Mutations in a nanobody directed at Csd1

The target is CRISPR-associated protein Csd1 from Eubacterium, possibly a single domain of it: MGLNQETNNEAYVLGRIFSVIEDIQKTAKPKIVSNIADQCFSTACMKPLSVFPFIINQSSLWMREIGYKKPEKKEIYKEILINLYAKLTGGTELTYPKTLRIEEQGTFQFGYFHQKNEMAQYF

The starting nanobody, numbered sequentially along its chain, is: QVQLQESGGGLVQAGGSLRLSCAVSGIIVSLIIIYWYRQAPGKQRELVAIINREGTTYYADSAKGRFTISRDNTKNTVYLQMDNLKPEDTAVYYCNAFYNFRRYWGQGTQVTVSS

Here is the predicted structure of the unmutated complex.
Amino acid sequence: MGLNQETNNEAYVLGRIFSVIEDIQKTAKPKIVSNIADQCFSTACMKPLSVFPFIINQSSLWMREIGYKKPEKKEIYKEILINLYAKLTGGTELTYPKTLRIEEQGTFQFGYFHQKNEMAQYF
Amino acid sequence: QVQLQESGGGLVQAGGSLRLSCAVSGIIVSLIIIYWYRQAPGKQRELVAIINREGTTYYADSAKGRFTISRDNTKNTVYLQMDNLKPEDTAVYYCNAFYNFRRYWGQGTQVTVSS
């Protein structure tokens, strides 16, 4: 099952975003023992509003760190996130669902794993 | 569909200059990120230069101060000006674009610097 790049399904796109931010963290902090997936994947999947504002904000800080040593990767991550945020919003402000229903949690997980499997092809 | 075509390679003496071109079709060049890479036989591909959508540039340490990446929006083309060339710059040079979750590669242009 391959990545669906065309869908704007909110849960799927949120799963994709989570995977990208996880990869950003790993690039910025290659020696980290416990990443955001270990710490908050389940909560992000069930209650996106509780997690996404924080991890998106953290991703900006990690992107700054990446920019000093790996500008090639920073430019790719930036382009990916801009496109994913565009799929998530119809307007100018990011908003997140308070909760996801069980079916939507499955869709989130598909988005996460499909995107994770594609990350190496970008680099 | 995005397509890239490199040109401008050739044989040059050490200390000389070349200008490589990356002609872009299928998309407006200011909407994509363009990378220049190079690969010598038996060696890993290495980054040379980047120009992003905003026009911000980056250079690898081996290229800094000698190479200049630029973009001409009217010709839909990205250039790599290479000055003070050295034998270790001998390689196939590739332009590469990243757009809409995909990478696009040109076929490459050979640069050979003789001592």
């Amino acid at each position: 099952m391959g990545l669906n790049q065309e869908t704007n399904n909110e849960a799927y796109v949120l799963g994709r975003i989570f995977s990208v931010i996880e990869d950003i963290q790993k690039t910025a902090k290659p020696k980290i023992v416990s990443n955001i997936a270990d710490q908050c994947f389940s909560t992000a999947c069930m209650k996106p509003l509780s997690v996404f504002p924080f991890i998106i904000n953290q991703s900006s800080l990690w992107m700054r760190e990446i920019g000093y040593k790996k500008p090639e990767k920073k430019e790719i991550y930036k382009e990916i996130l801009i496109n994913l945020y565009a799929k998530l919003t119809g307007g100018t402000e990011l908003t997140y669902p308070k909760t996801l229903r069980i079916e939507e949690q499955g869709t989130f997980q598909f988005g996460y794993f499909h995107q994770k499997n594609e990350m190496a092809q970008y680099f | 569909q995005v397509q890239l075509q490199e040109s401008g390679g050739g044989l040059v003496q050490a200390g000389g200059s070349l200008r490589l071109s990356c002609a872009v079709s299928g998309i407006i060049v200011s909407l994509i990120i363009i990378y220049w890479y190079r690969q010598a036989p038996g060696k890993q591909r290495e980054l040379v230069a980047i120009i992003n959508r905003e026009g911000t540039t980056y250079y690898a340490d081996s290229a800094k101060g000698r190479f200049t990446i630029s973009r001409d929006n009217t010709k839909n083309t990205v250039y790599l000006q290479m000055d003070n060339l050295k034998p270790e710059d001998t390689a196939v040079y590739y332009c590469n674009a990243f757009y809409n979750f995909r990478r696009y590669w040109g076929q490459g242009t050979q640069v050979t610097v003789s001592s």

All structures and binding outcomes here come from computational prediction, and none is measured in an experiment.

The first candidate, Y58Q+F98I, ranks far lower than the starting design, which serves as the reference. In the reference, the nanobody's Tyr58 (CDR2) rests on target Pro71, while its Phe98 (CDR3) lies against target Ile76, Glu79, Ile80 and Tyr122. The candidate has no reliable pose, but isoleucine may cover this largely nonpolar patch less well.

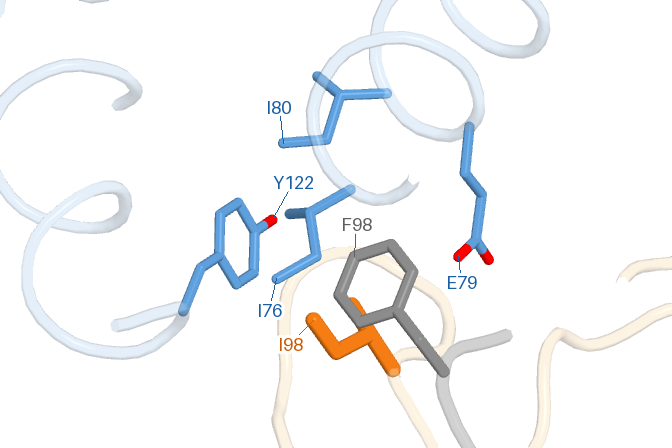
F98I beside target Ile76, Glu79, Ile80 and Tyr122, with the old side chain gray, the new one orange and target residues blue. Here and below, any dashes link polar atoms that lie close in one sampled model; the text follows the consensus of the predictions, so the two can differ.

R53M+Y58S is predicted to weaken binding greatly. Methionine cannot keep the salt bridge from the nanobody's Arg53 (CDR2) to target Glu79, and serine offers target Pro71 little surface. Either loss could matter, and the complex is too uncertain to tell.

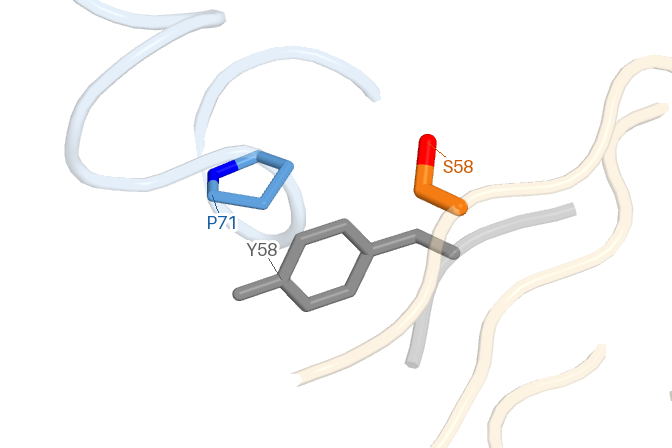
Y58S beside target Pro71.

With R53Y+F101L, predicted affinity is lower. The charge at position 53 is again removed, along with the CDR3 ring of Phe101, which contacts target Gln5, Ile80, Asn83, Leu84 and Tyr122. Leucine is hydrophobic but smaller, and its contacts cannot be assigned with confidence.

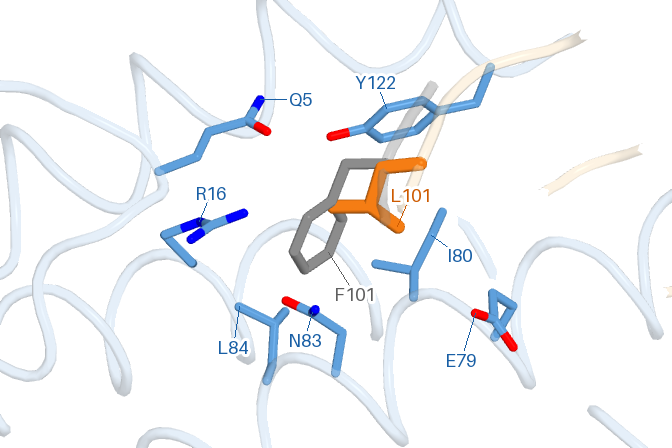
F101L near target Ile80, Asn83, Leu84 and Tyr122.

Y58P+N100G also ranks lower. The nanobody's Asn100 (CDR3) only grazes target Gln5, so the main contact at stake is that of Tyr58 with target Pro71. No dependable pose emerges, though proline and glycine could both alter the local backbone.

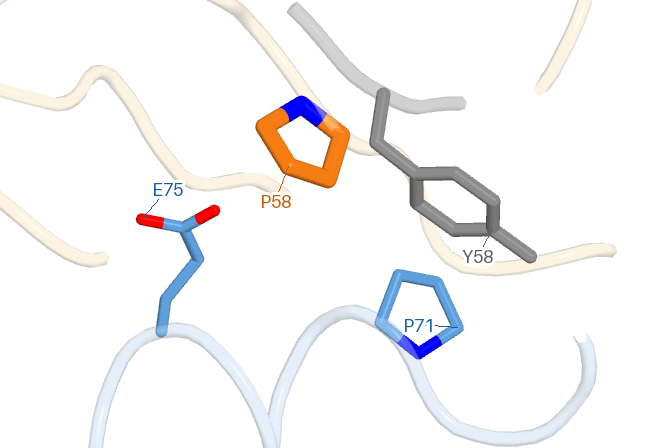
Y58P beside target Pro71 and Glu75.

E54L+F98W is expected to be a much weaker binder. Leucine removes the salt bridge between the nanobody's Glu54 (CDR2) and target Lys78, and tryptophan may be too bulky for the patch around target Ile76 and Ile80. The candidate's placement is uncertain, so neither explanation is established.

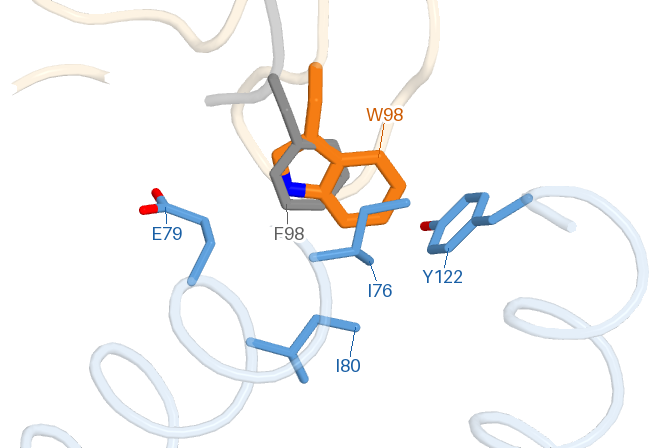
F98W beside target Ile76, Glu79, Ile80 and Tyr122.

Predicted affinity is lower for R53K+F101V, again without a trustworthy pose. Lysine keeps a positive charge for target Glu79, although with a different geometry from arginine. Valine is much shorter than phenylalanine and may fail to span target Ile80, Leu84 and Tyr122.

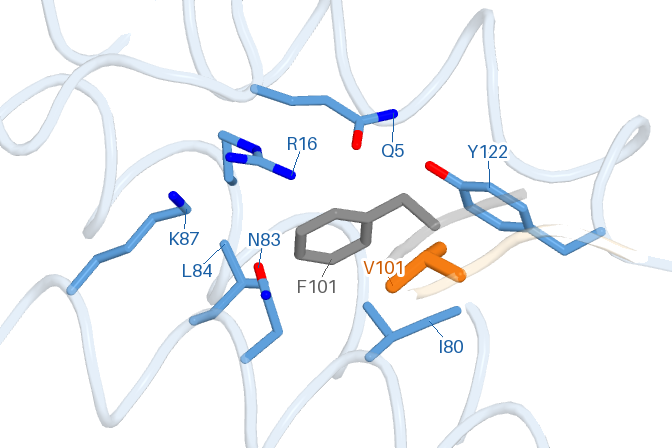
F101V near target Ile80, Asn83, Leu84 and Tyr122.

F101W+R103H ranks far higher and becomes the reference. Trp101 retains contact with target Gln5, Ile80, Asn83 and Tyr122, exchanging Leu84 for Glu79. In CDR3, His103 keeps the hydrogen bond that arginine makes to the backbone of target Tyr122, but gives up the salt bridge to target Glu72.

The surrounding contacts shift as well. Framework Tyr37 loses its hydrogen bond and packing with target Glu72, which framework Leu47 now touches. The nanobody's Tyr35 (CDR1) leaves target Ile76 and hydrogen-bonds to the Glu72 backbone, and its Ile50 (CDR2) reaches target Pro71. The gain may reflect a better overall seating and cannot be assigned to either mutation alone.

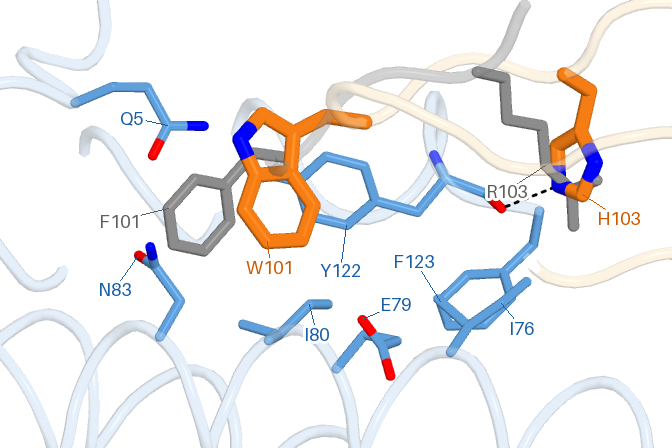
F101W+R103H near target Ile76, Glu79, Ile80, Asn83 and Tyr122.

I28L+Y58Q is predicted to strengthen binding, and both mutations are carried forward. Position 28 (CDR1) has no persistent target contact with either side chain. Gln58 trades packing on target Pro71 for a hydrogen bond to target Glu75, a suitable partner for its amide, while the nanobody's Glu54 loses its bridge to Lys78. Y58Q is thus tolerated here, which points toward F98I as the problem in the first candidate, although the backgrounds differ.

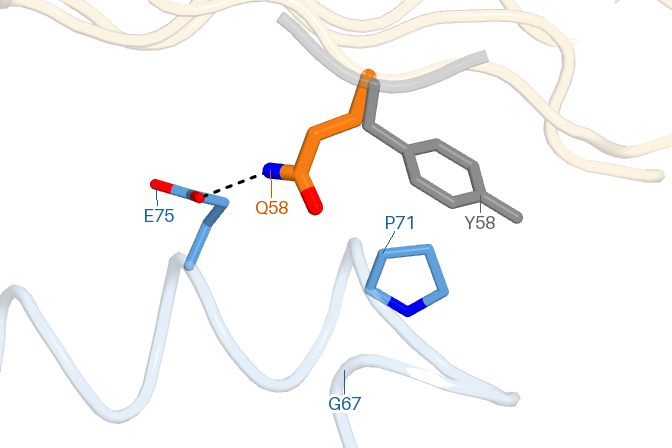
Y58Q beside target Pro71 and Glu75.

Y35H+R53N ranks far lower than this reference. In the reference, Tyr35 packs against target Glu72 and bonds to its backbone, and Arg53 both touches and pairs with target Glu79. Histidine may fall short of the first site, and neutral asparagine cannot form a salt bridge. The modelled complex is unreliable.

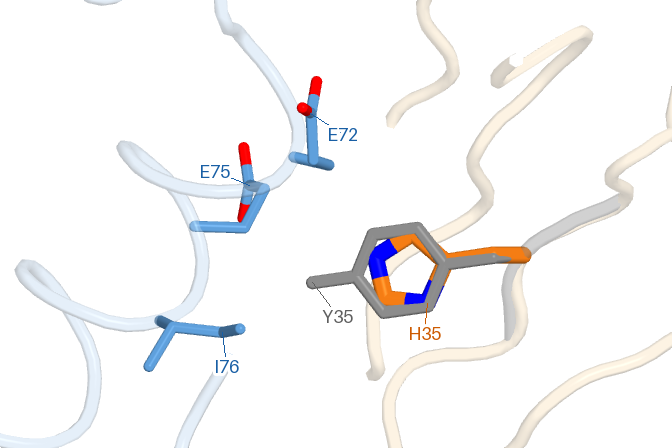
Y35H overlaid on the earlier design's pose, near target Glu72, Glu75 and Ile76.

For I33N+Y35W, predicted affinity is much lower. Asparagine replaces the branched CDR1 side chain that lies against target Glu75 and Glu79, and tryptophan replaces the hydroxyl-bearing ring at target Glu72 with a bulkier one. Lost packing or crowding is plausible, but there is no firm pose to examine.

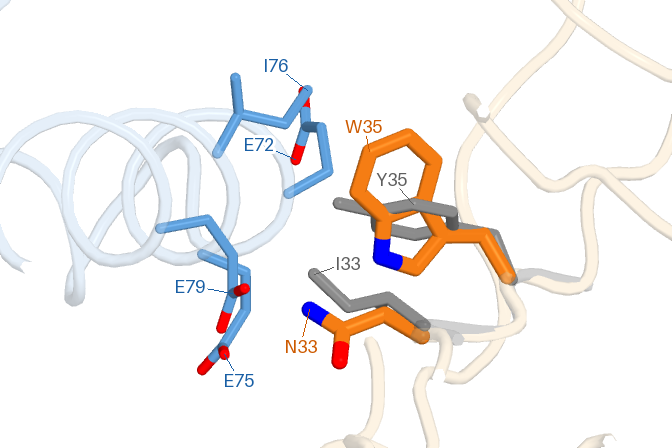
I33N+Y35W overlaid on the earlier design's pose, near target Glu72, Glu75, Ile76 and Glu79.

I33T+W101F is expected to be a stronger binder and takes over as the reference. Thr33 keeps contact with target Glu75 but not Glu79, and its small polar side chain may suit these acidic surroundings. The restored Phe101 regains target Leu84, releases Gln5 and Glu79, and stays against Ile80, Asn83 and Tyr122. Tryptophan is therefore not required for a high ranking.

Elsewhere in the nanobody, Glu54 recovers its bridge to target Lys78 and Phe98 gains packing on target Glu79. Tyr35 loses its backbone hydrogen bond but now touches target Glu75, which Ile50 leaves.

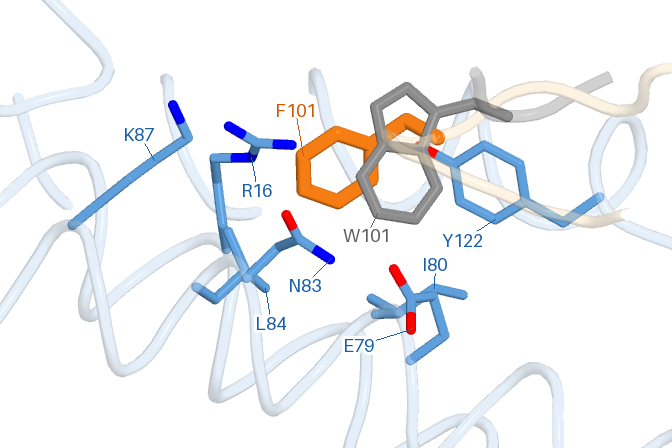
W101F near target Glu79, Ile80, Asn83, Leu84 and Tyr122.

F98Y+F101I is predicted to weaken binding sharply. Both original rings contact target Ile80 and Tyr122. The added hydroxyl at position 98 may be hard to accommodate there, and isoleucine at 101 lacks a broad aromatic face. The candidate cannot be placed with confidence.

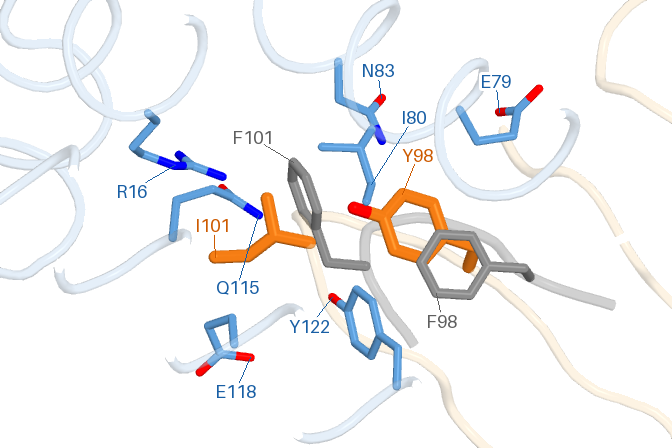
F98Y+F101I near target Glu79, Ile80, Asn83 and Tyr122.

I50L+F98L ranks far lower. Leu50 keeps target Pro71 and Glu72 and adds Glu75, while Leu98 keeps target Ile76, Glu79 and Ile80 but misses Tyr122. The nanobody's Phe101 also loses Tyr122. New hydrogen bonds, from its Thr33 to target Glu75 and from its Tyr35 to the backbone of target Ile76, evidently do not compensate, suggesting that aromatic packing on Tyr122 matters more.

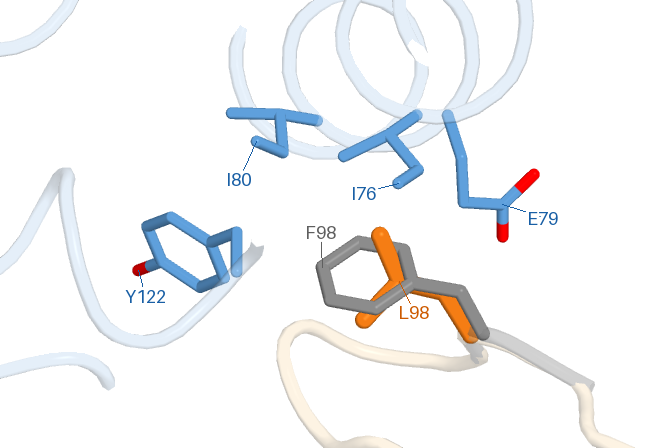
F98L beside target Ile76, Glu79, Ile80 and Tyr122.

N52L+R53D is expected to be a far weaker binder. In the reference, Asn52 (CDR2) only brushes target Glu75 and Lys78, so leucine puts a nonpolar group beside charged residues. Aspartate reverses the charge facing target Glu79, making repulsion a likely contributor, though the pose is unresolved.

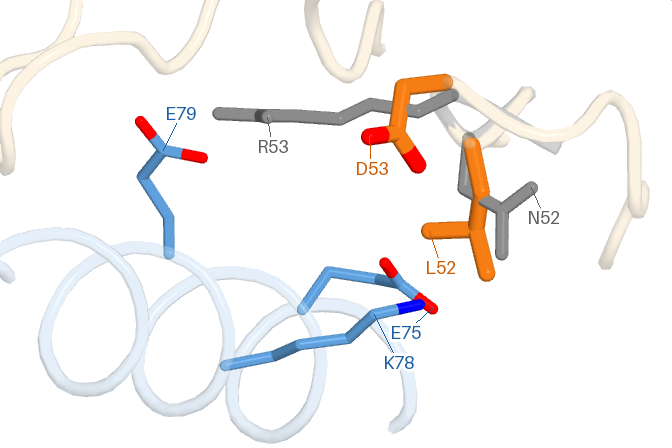
N52L+R53D overlaid on the earlier design's pose, near target Glu75, Lys78 and Glu79.

Predicted affinity is much lower with E54G+F101Y, which yields no reliable complex. Glycine removes the bridge to target Lys78, and tyrosine brings a hydroxyl toward target Ile80 and Leu84. An earlier candidate ranks higher despite losing that bridge, so the hydroxyl or added loop flexibility may be involved.

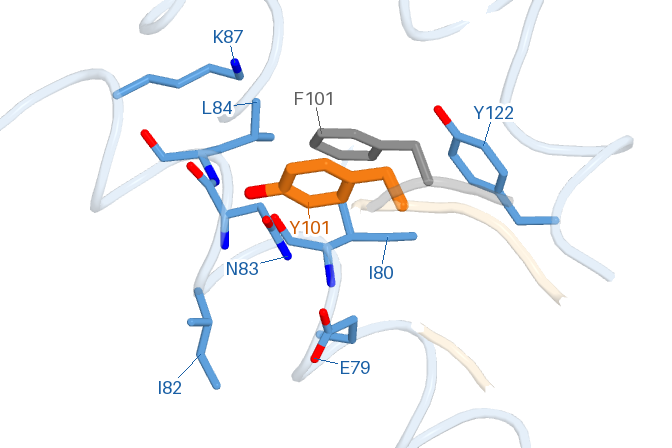
F101Y overlaid on the earlier design's pose, near target Ile80, Asn83, Leu84 and Tyr122.

L28I+T33S ranks lower. Position 28, back to isoleucine, still makes no lasting contact, and Ser33 replaces threonine's packing on target Glu75 with a hydrogen bond. The threonine methyl group may be worth more than that bond, or position 28 may act indirectly through the shape of CDR1.

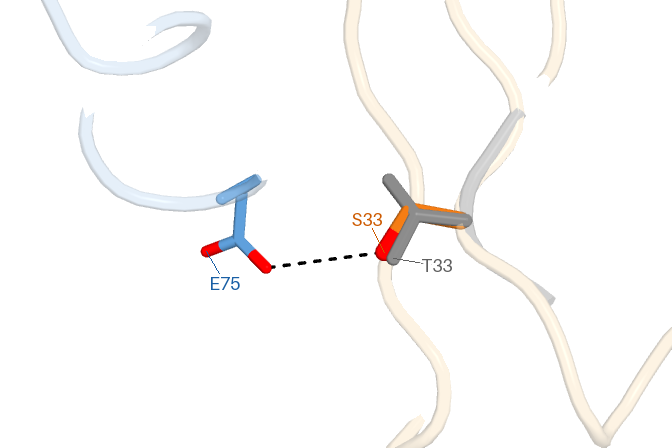
T33S beside target Glu75.

The best design overall is the reference produced by I33T+W101F. It differs from the start by I28L+I33T+Y58Q+R103H, ranks far higher and has a confidently predicted interface. Its sequence is: QVQLQESGGGLVQAGGSLRLSCAVSGILVSLITIYWYRQAPGKQRELVAIINREGTTQYADSAKGRFTISRDNTKNTVYLQMDNLKPEDTAVYYCNAFYNFRHYWGQGTQVTVSS

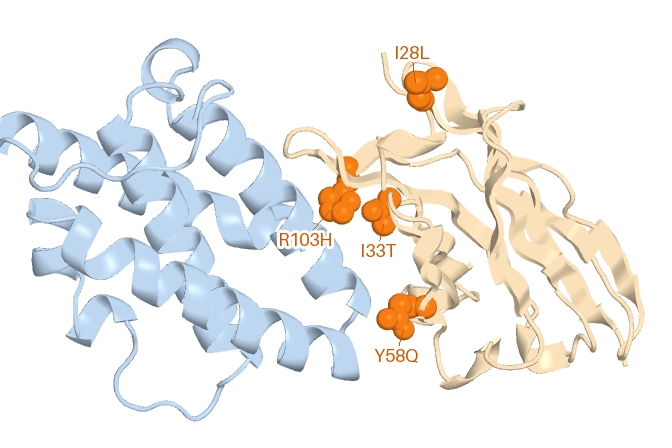
The whole final complex, with the target pale blue, the nanobody pale orange and side chains that differ from the start as orange spheres.

For this target, the predictions favor two nanobody phenylalanines, at 98 and 101, covering the helical patch of target Ile76, Ile80, Leu84 and Tyr122. Tryptophan is tolerated at 101. His103 adds packing on target Ile76 and Tyr122 and a hydrogen bond to the Tyr122 backbone. In CDR2, the favored arrangement is Arg53 opposite target Glu79 and Glu54 opposite target Lys78, with the latter bridge appearing less essential. The nanobody's Thr33, Tyr35, Leu47 and Ile50 supply close packing across target Pro71, Glu72 and Glu75. Leu28 and Gln58 are retained, although neither is among the final design's main contacts.

The predictions disfavor aliphatic side chains or tyrosine at nanobody positions 98 and 101, tryptophan at 98, and every replacement tried for Tyr35 or Arg53. Because all mutations are tested in pairs, these preferences are inferred from recurring patterns and are not isolated effects.